Biochemist: The target is a PUA domain-containing protein from the Methanomada group: MKIKKRYYLKKKKLKEVQEKLGDYAELIKPKSKVEIIETDLPDILLVDGEPLVMMLDDEPLPTVKGALKMDIKSSYVVVDMGAVKFVAKGADVMSPGIVDADPSIEEGNLVVIVEESHKKPLAVGRSLISGTEMIENREGKAVKSLHYIGDDIWNLEI

The starting nanobody, numbered sequentially like the target, is: QVQLQESGGGSVQAGGSLKLSCAASGRTDDIITMGWFRQAPGQDREFVATILLEVYPDYADSVKGRFTISRDNAKNTGYLQMNSLKPEDTAVYYCAARSAYFRGGPGEMNYWGQGTQVTVSS

Predicted starting complex, target first:
Amino acid sequence: MKIKKRYYLKKKKLKEVQEKLGDYAELIKPKSKVEIIETDLPDILLVDGEPLVMMLDDEPLPTVKGALKMDIKSSYVVVDMGAVKFVAKGADVMSPGIVDADPSIEEGNLVVIVEESHKKPLAVGRSLISGTEMIENREGKAVKSLHYIGDDIWNLEI
Amino acid sequence: QVQLQESGGGSVQAGGSLKLSCAASGRTDDIITMGWFRQAPGQDREFVATILLEVYPDYADSVKGRFTISRDNAKNTGYLQMNSLKPEDTAVYYCAARSAYFRGGPGEMNYWGQGTQVTVSS
């Protein structure tokens, strides 16, 4: 991962990001200093120096490190313990491995993938089906993995 | 099959430190969680700490801030660094592990070590 530029995010853009983050906007406190790192991969927002938000096609999503700092209340996909080691290595999520999902998820939404025991985040991805279909389907791919524990974003050094 | 062997137990004065190790052997690449439990005389076995993968530790409230769990998958070894030890930490400490294919409840462990004695004198 190569850093191209690093600068503070302007107030107008920061407000837009916070609105799109929804419940995840709590990662950015009122006095937080937010920088954007432009990379050869997704752009990363540093919240008080920590890489807590990633930007994909102008859509913000928490990184796995960002998701770890908060209670995940929406856009969650819960995988069974049998799926954990595959998801933690960057595998896409298949419907049979899903034990619960936020029913408000729509196809194309960004989602946080967590494990069922303690709801710890393993990855973030893009849904390929609705949250309702994730629970109902017995086969097929449900989430495209975009970022996971141990990838270049997780290992980003500032 | 996974076998777990604890080491590093012993006696220490209150306020001291010990580091426990748990060597795993067998089908270790299937392990997703390692943990430590303890049992004092006349007590039930109690949770001390777990670590999911190498990344997500969890602790009993009684040890938070004093104990640190870690895991080195390259060495197939888990560790429990115990600092600021108190007489009430005296117990047999058991290493435990959960494999990816275990069909018990989400927090249950399916492999256990034999235990190592930790004694903290006042």

Structural biologist: All structures and binding outcomes here are predicted from computer models, not measured.

Biochemist: What is the expected effect of Y56N in CDR2?

Structural biologist: Probably weaker binding. Tyr56 lies against the target's Leu68, Lys120 and Ile149 and hydrogen-bonds to the Pro121 backbone. The mutant has no reliable pose, perhaps because asparagine is too short and polar to replace the ring.

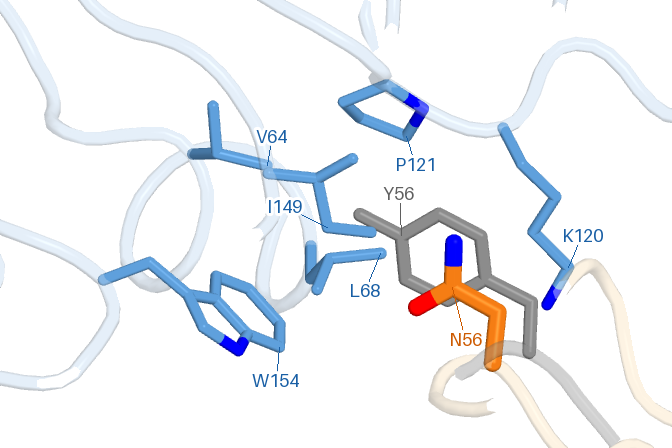
Y56N near the target's Leu68, Lys120, Pro121 and Ile149, with the old side chain gray, the new orange and target residues blue. Here and below, any dashes link polar atoms that lie close in one sampled model; the text counts only contacts that most of the models share.

Biochemist: Does D29G in CDR1 push affinity up or down?

Structural biologist: Down, by prediction, and the binder's placement becomes uncertain. Asp29 only grazes the target's Lys85, so contacts explain little. Lost charge or a looser loop might matter.

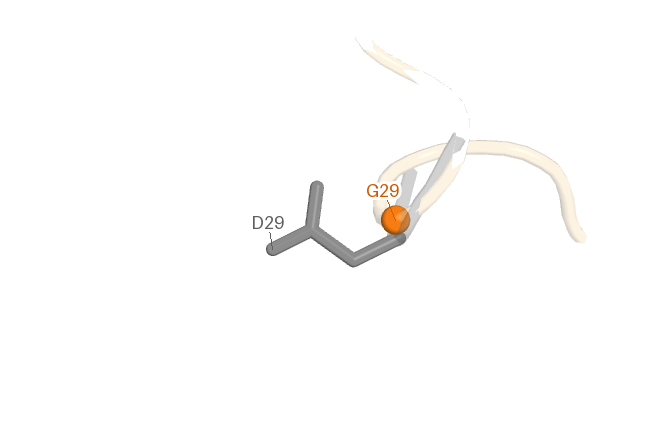
D29G, with no target residue close enough to draw.

Biochemist: How would L53I in CDR2 fare?

Structural biologist: Likely on par. Leucine rests on the target's Val84 and Ala88, whereas isoleucine meets Ile149, apparently trading one hydrophobic contact for another. The starting design remains our template.

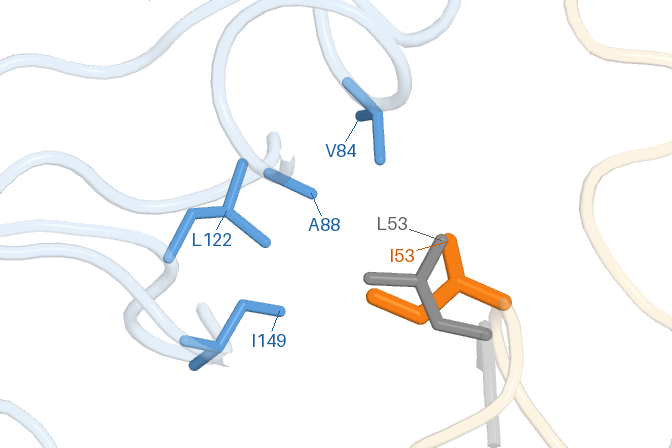
L53I near the target's Val84, Ala88, Leu122 and Ile149.

Biochemist: Would V55F, also in CDR2, be preferred?

Structural biologist: Yes, it is predicted to bind better and becomes the template. Valine reaches only the target's Trp154, while phenylalanine also covers Ile149 and Gly150. The ring probably buries more nonpolar surface, outweighing contacts lost in CDR3.

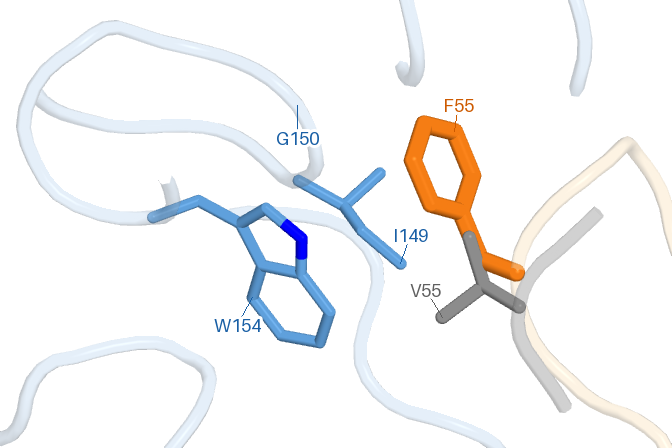
V55F beside the target's Ile149, Gly150 and Trp154.

Biochemist: Does I32S with L52V retain, exceed or fall short of the template's binding?

Structural biologist: It falls far short in the prediction, with no dependable pose. In the template, CDR1's Ile32 leans on the target's Lys85, and CDR2's Leu52 on Glu115 and Lys120. Both swaps shorten side chains and may leave gaps, but their effects can't be separated.

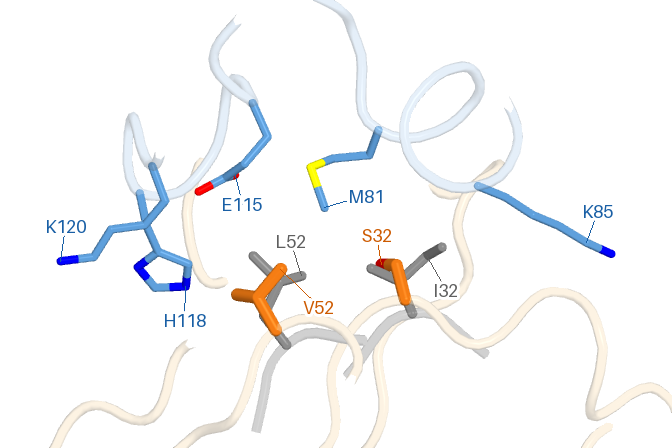
I32S and L52V near the target's Met81, Lys85, Glu115, His118 and Lys120.

Biochemist: What should we expect from T33F in CDR1 with F102D in CDR3?

Structural biologist: Probably improved binding, and both swaps enter the template. Thr33 makes no lasting contact, but Phe33 settles against the target's Met81, Ser117 and His118. The binder's Gly107 also gains a backbone hydrogen bond to Ser117. Position 102 has no stable contact either way, so the new ring is the plausible cause, though it isn't tested alone.

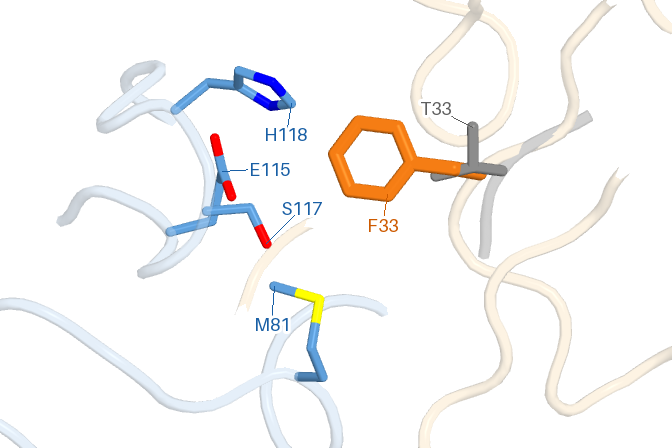
T33F beside the target's Met81, Glu115, Ser117 and His118.

Biochemist: Which way do D30N and P106M together move affinity?

Structural biologist: Sharply down, the model says. CDR1's Asp30 forms a salt bridge with the target's Lys85; asparagine keeps only a hydrogen bond, although neighboring Asp29 takes up the bridge. In CDR3, Pro106 skims the target's Glu116 and Ser117, while methionine lies on His118. The Gly107 bond disappears too. Weaker charge pairing or lost proline rigidity could be responsible.

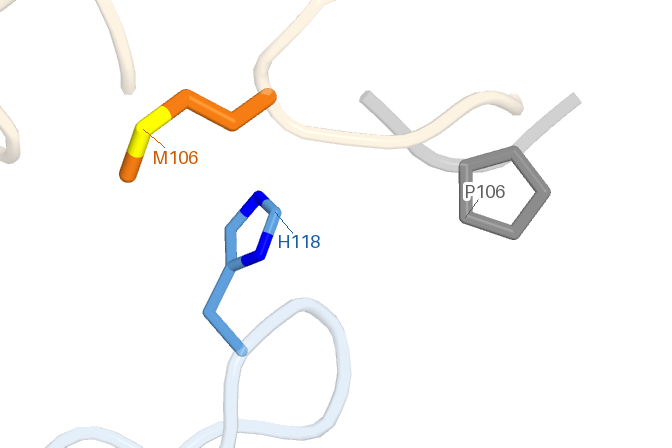
P106M near the target's His118, with the old binder laid onto the new pose.

Biochemist: Were CDR3 to carry A100L and P106L, how would the binder do?

Structural biologist: Likely much worse, with no convincing pose. Ala100 just brushes the target's Met81 and Gly82, where leucine may not fit. Losing Pro106 again could equally matter.

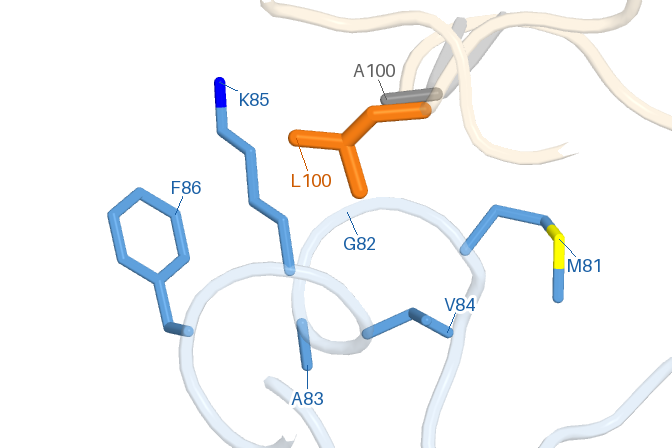
A100L near the target's Met81 through Phe86, with the mutant laid onto the template's pose.

Biochemist: Would F33G with G107E beat the template?

Structural biologist: No, the template is predicted to bind better. Glycine at 33 gives up the ring's contacts with the target's Met81, Ser117 and His118. In CDR3, Glu107 loses the backbone bond to Ser117 and only grazes that loop. This fits a useful Phe33 without isolating it.

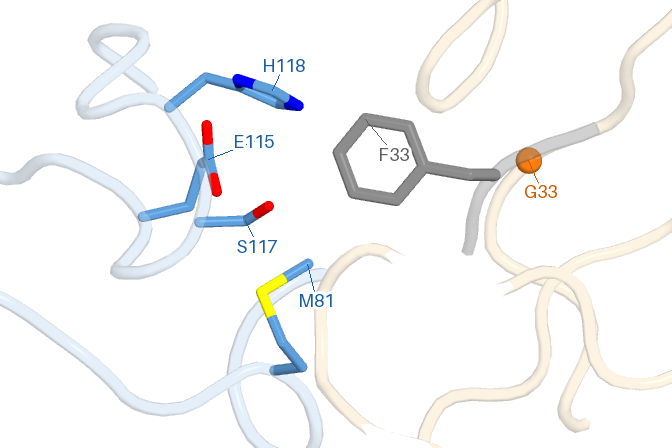
F33G near the target's Met81, Glu115, Ser117 and His118.

Biochemist: How does G105S in CDR3 compare?

Structural biologist: It retains the predicted binding, and the template stays. Neither residue holds a contact with the target, which may explain the tolerance.

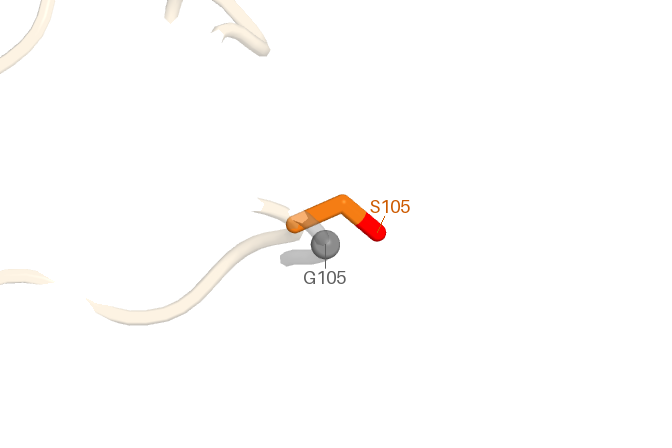
G105S, with no target residue within drawing range.

Biochemist: What is the likely outcome of I32V with Y56W?

Structural biologist: Probably diminished binding. Valine keeps isoleucine's contacts with the target's Met81 and Val84. Tryptophan keeps tyrosine's contacts and adds the target's Val64. The binder's Asp58 gains a salt bridge to Lys120, while its Leu52 leaves Glu115. These contacts don't explain the decline; a subtly poorer fit at either position might.

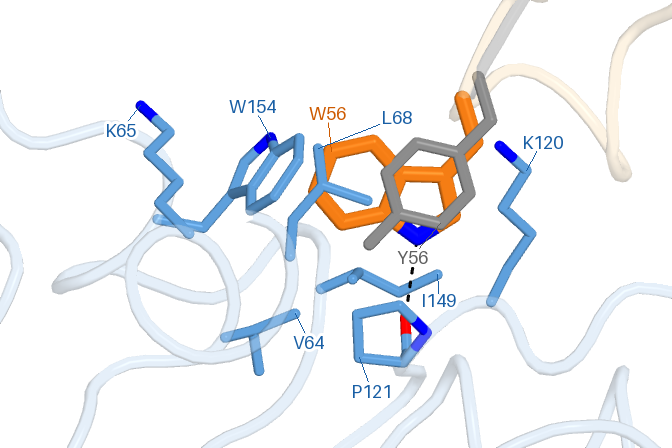
Y56W among the target's Val64, Lys65, Leu68, Lys120, Pro121, Ile149 and Trp154.

Biochemist: Does G104S in CDR3 raise or lower affinity?

Structural biologist: Neither, the prediction suggests. Position 104 has no persistent target contact before or after. The binder's Arg98 gains a hydrogen bond to the target's Ser117 without evident benefit, and we keep the template.

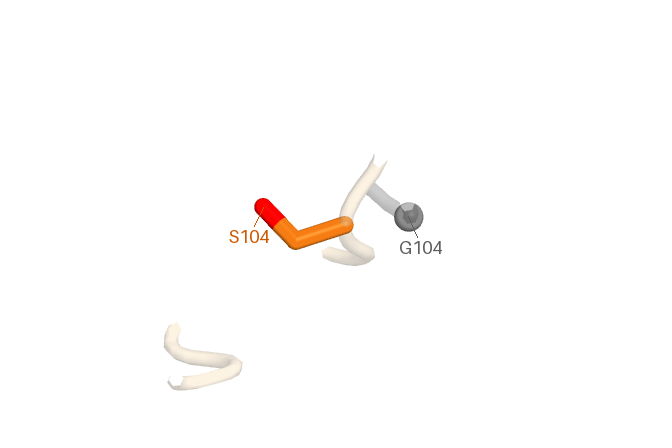
G104S, with no target residue near enough to show.

Biochemist: How would I32V fare alongside S99D in CDR3?

Structural biologist: Likely worse than the template. Val32 keeps the target's Met81 but loses Val84, and the binder's Gly107 loses its bond. Position 99 has no steady partner as either residue. Both I32V mutants decline, hinting that isoleucine's extra carbon matters, but each carries another swap.

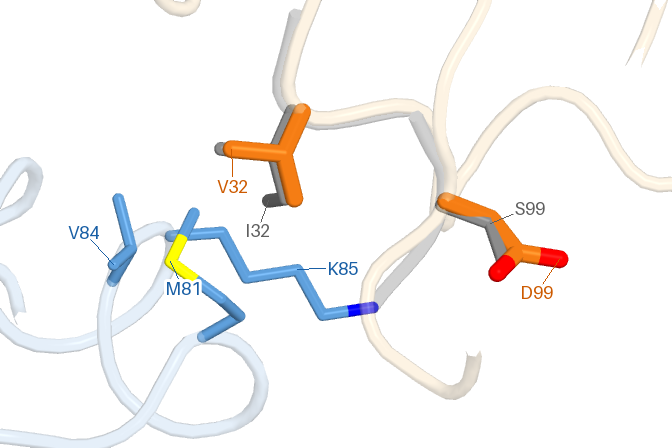
I32V and S99D near the target's Met81, Val84 and Lys85.

Biochemist: Would F55V with G107F be preferred?

Structural biologist: No, the template is predicted to bind far better. Val55 retreats to the target's Trp154 alone, undoing the earlier gain. Phe107 meets the target's His118 but lacks glycine's backbone bond to Ser117, and may add to the loss.

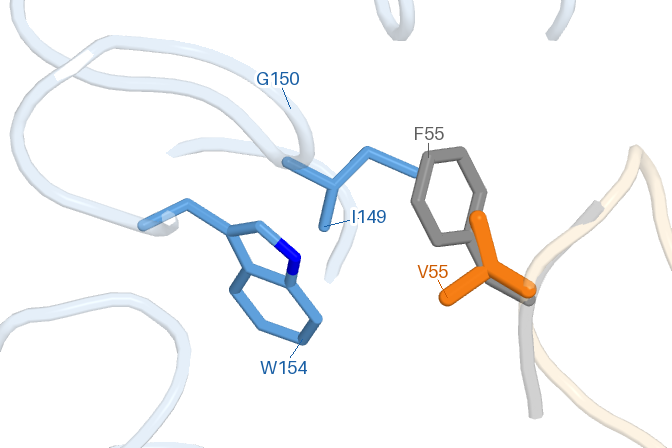
F55V beside the target's Ile149, Gly150 and Trp154.

Biochemist: Does R98Y with G105S, both in CDR3, match, exceed or trail the template?

Structural biologist: It exceeds it in predicted binding, and both swaps are kept. Arg98 hardly reaches the target's Met81, whereas tyrosine rests against it, and the binder's Pro106 joins in. Ser105 still has no stable contact and changes little alone, so R98Y probably supplies the gain: an aromatic ring suits methionine better than a charged group does. The Gly107 bond vanishes, so it seems dispensable.

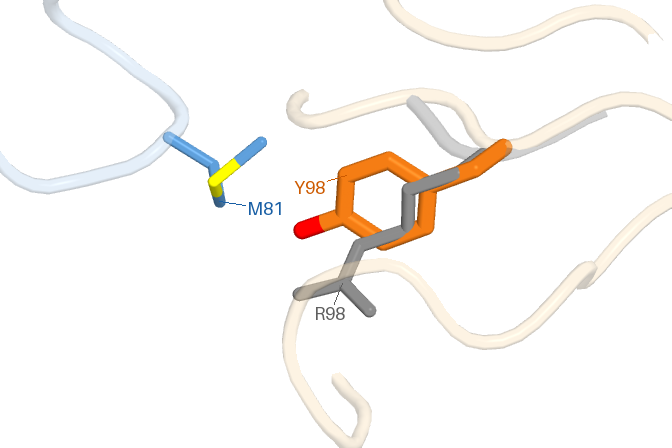
R98Y beside the target's Met81.

Biochemist: Which design is best overall?

Structural biologist: That last mutant, carrying T33F, V55F, R98Y, F102D and G105S. It has a confidently modelled interface and is predicted to bind far better than the start: QVQLQESGGGSVQAGGSLKLSCAASGRTDDIIFMGWFRQAPGQDREFVATILLEFYPDYADSVKGRFTISRDNAKNTGYLQMNSLKPEDTAVYYCAAYSAYDRGSPGEMNYWGQGTQVTVSS

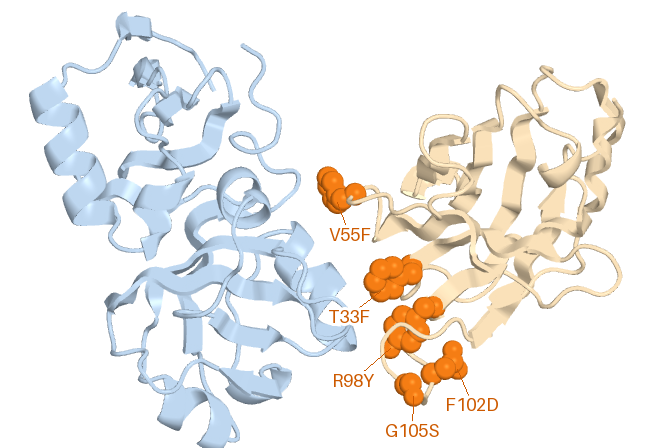
The final complex, with the target pale blue, the binder pale orange and side chains that differ from the start as orange spheres.

Biochemist: What does this target want from a binder?

Structural biologist: The predictions favor nonpolar and aromatic cover on two patches. Around the target's Met81, that means the binder's Ile32, Phe33 and Tyr98, with small Ala100 and rigid Pro106 alongside. Around the target's Ile149 and Trp154, it means Phe55 and Tyr56, the latter also bonding to the Pro121 backbone. The binder's Leu52 lies along Glu115 and Lys120, and acidic Asp30 pairs with Lys85.

They disfavor shrinking those hydrophobic residues or removing CDR1's acids. Extra bulk at 56, 100, 106 or 107 also looks risky, though that evidence comes only from paired swaps. Isoleucine at 53 and serine at 104 or 105 appear tolerated, with little to gain.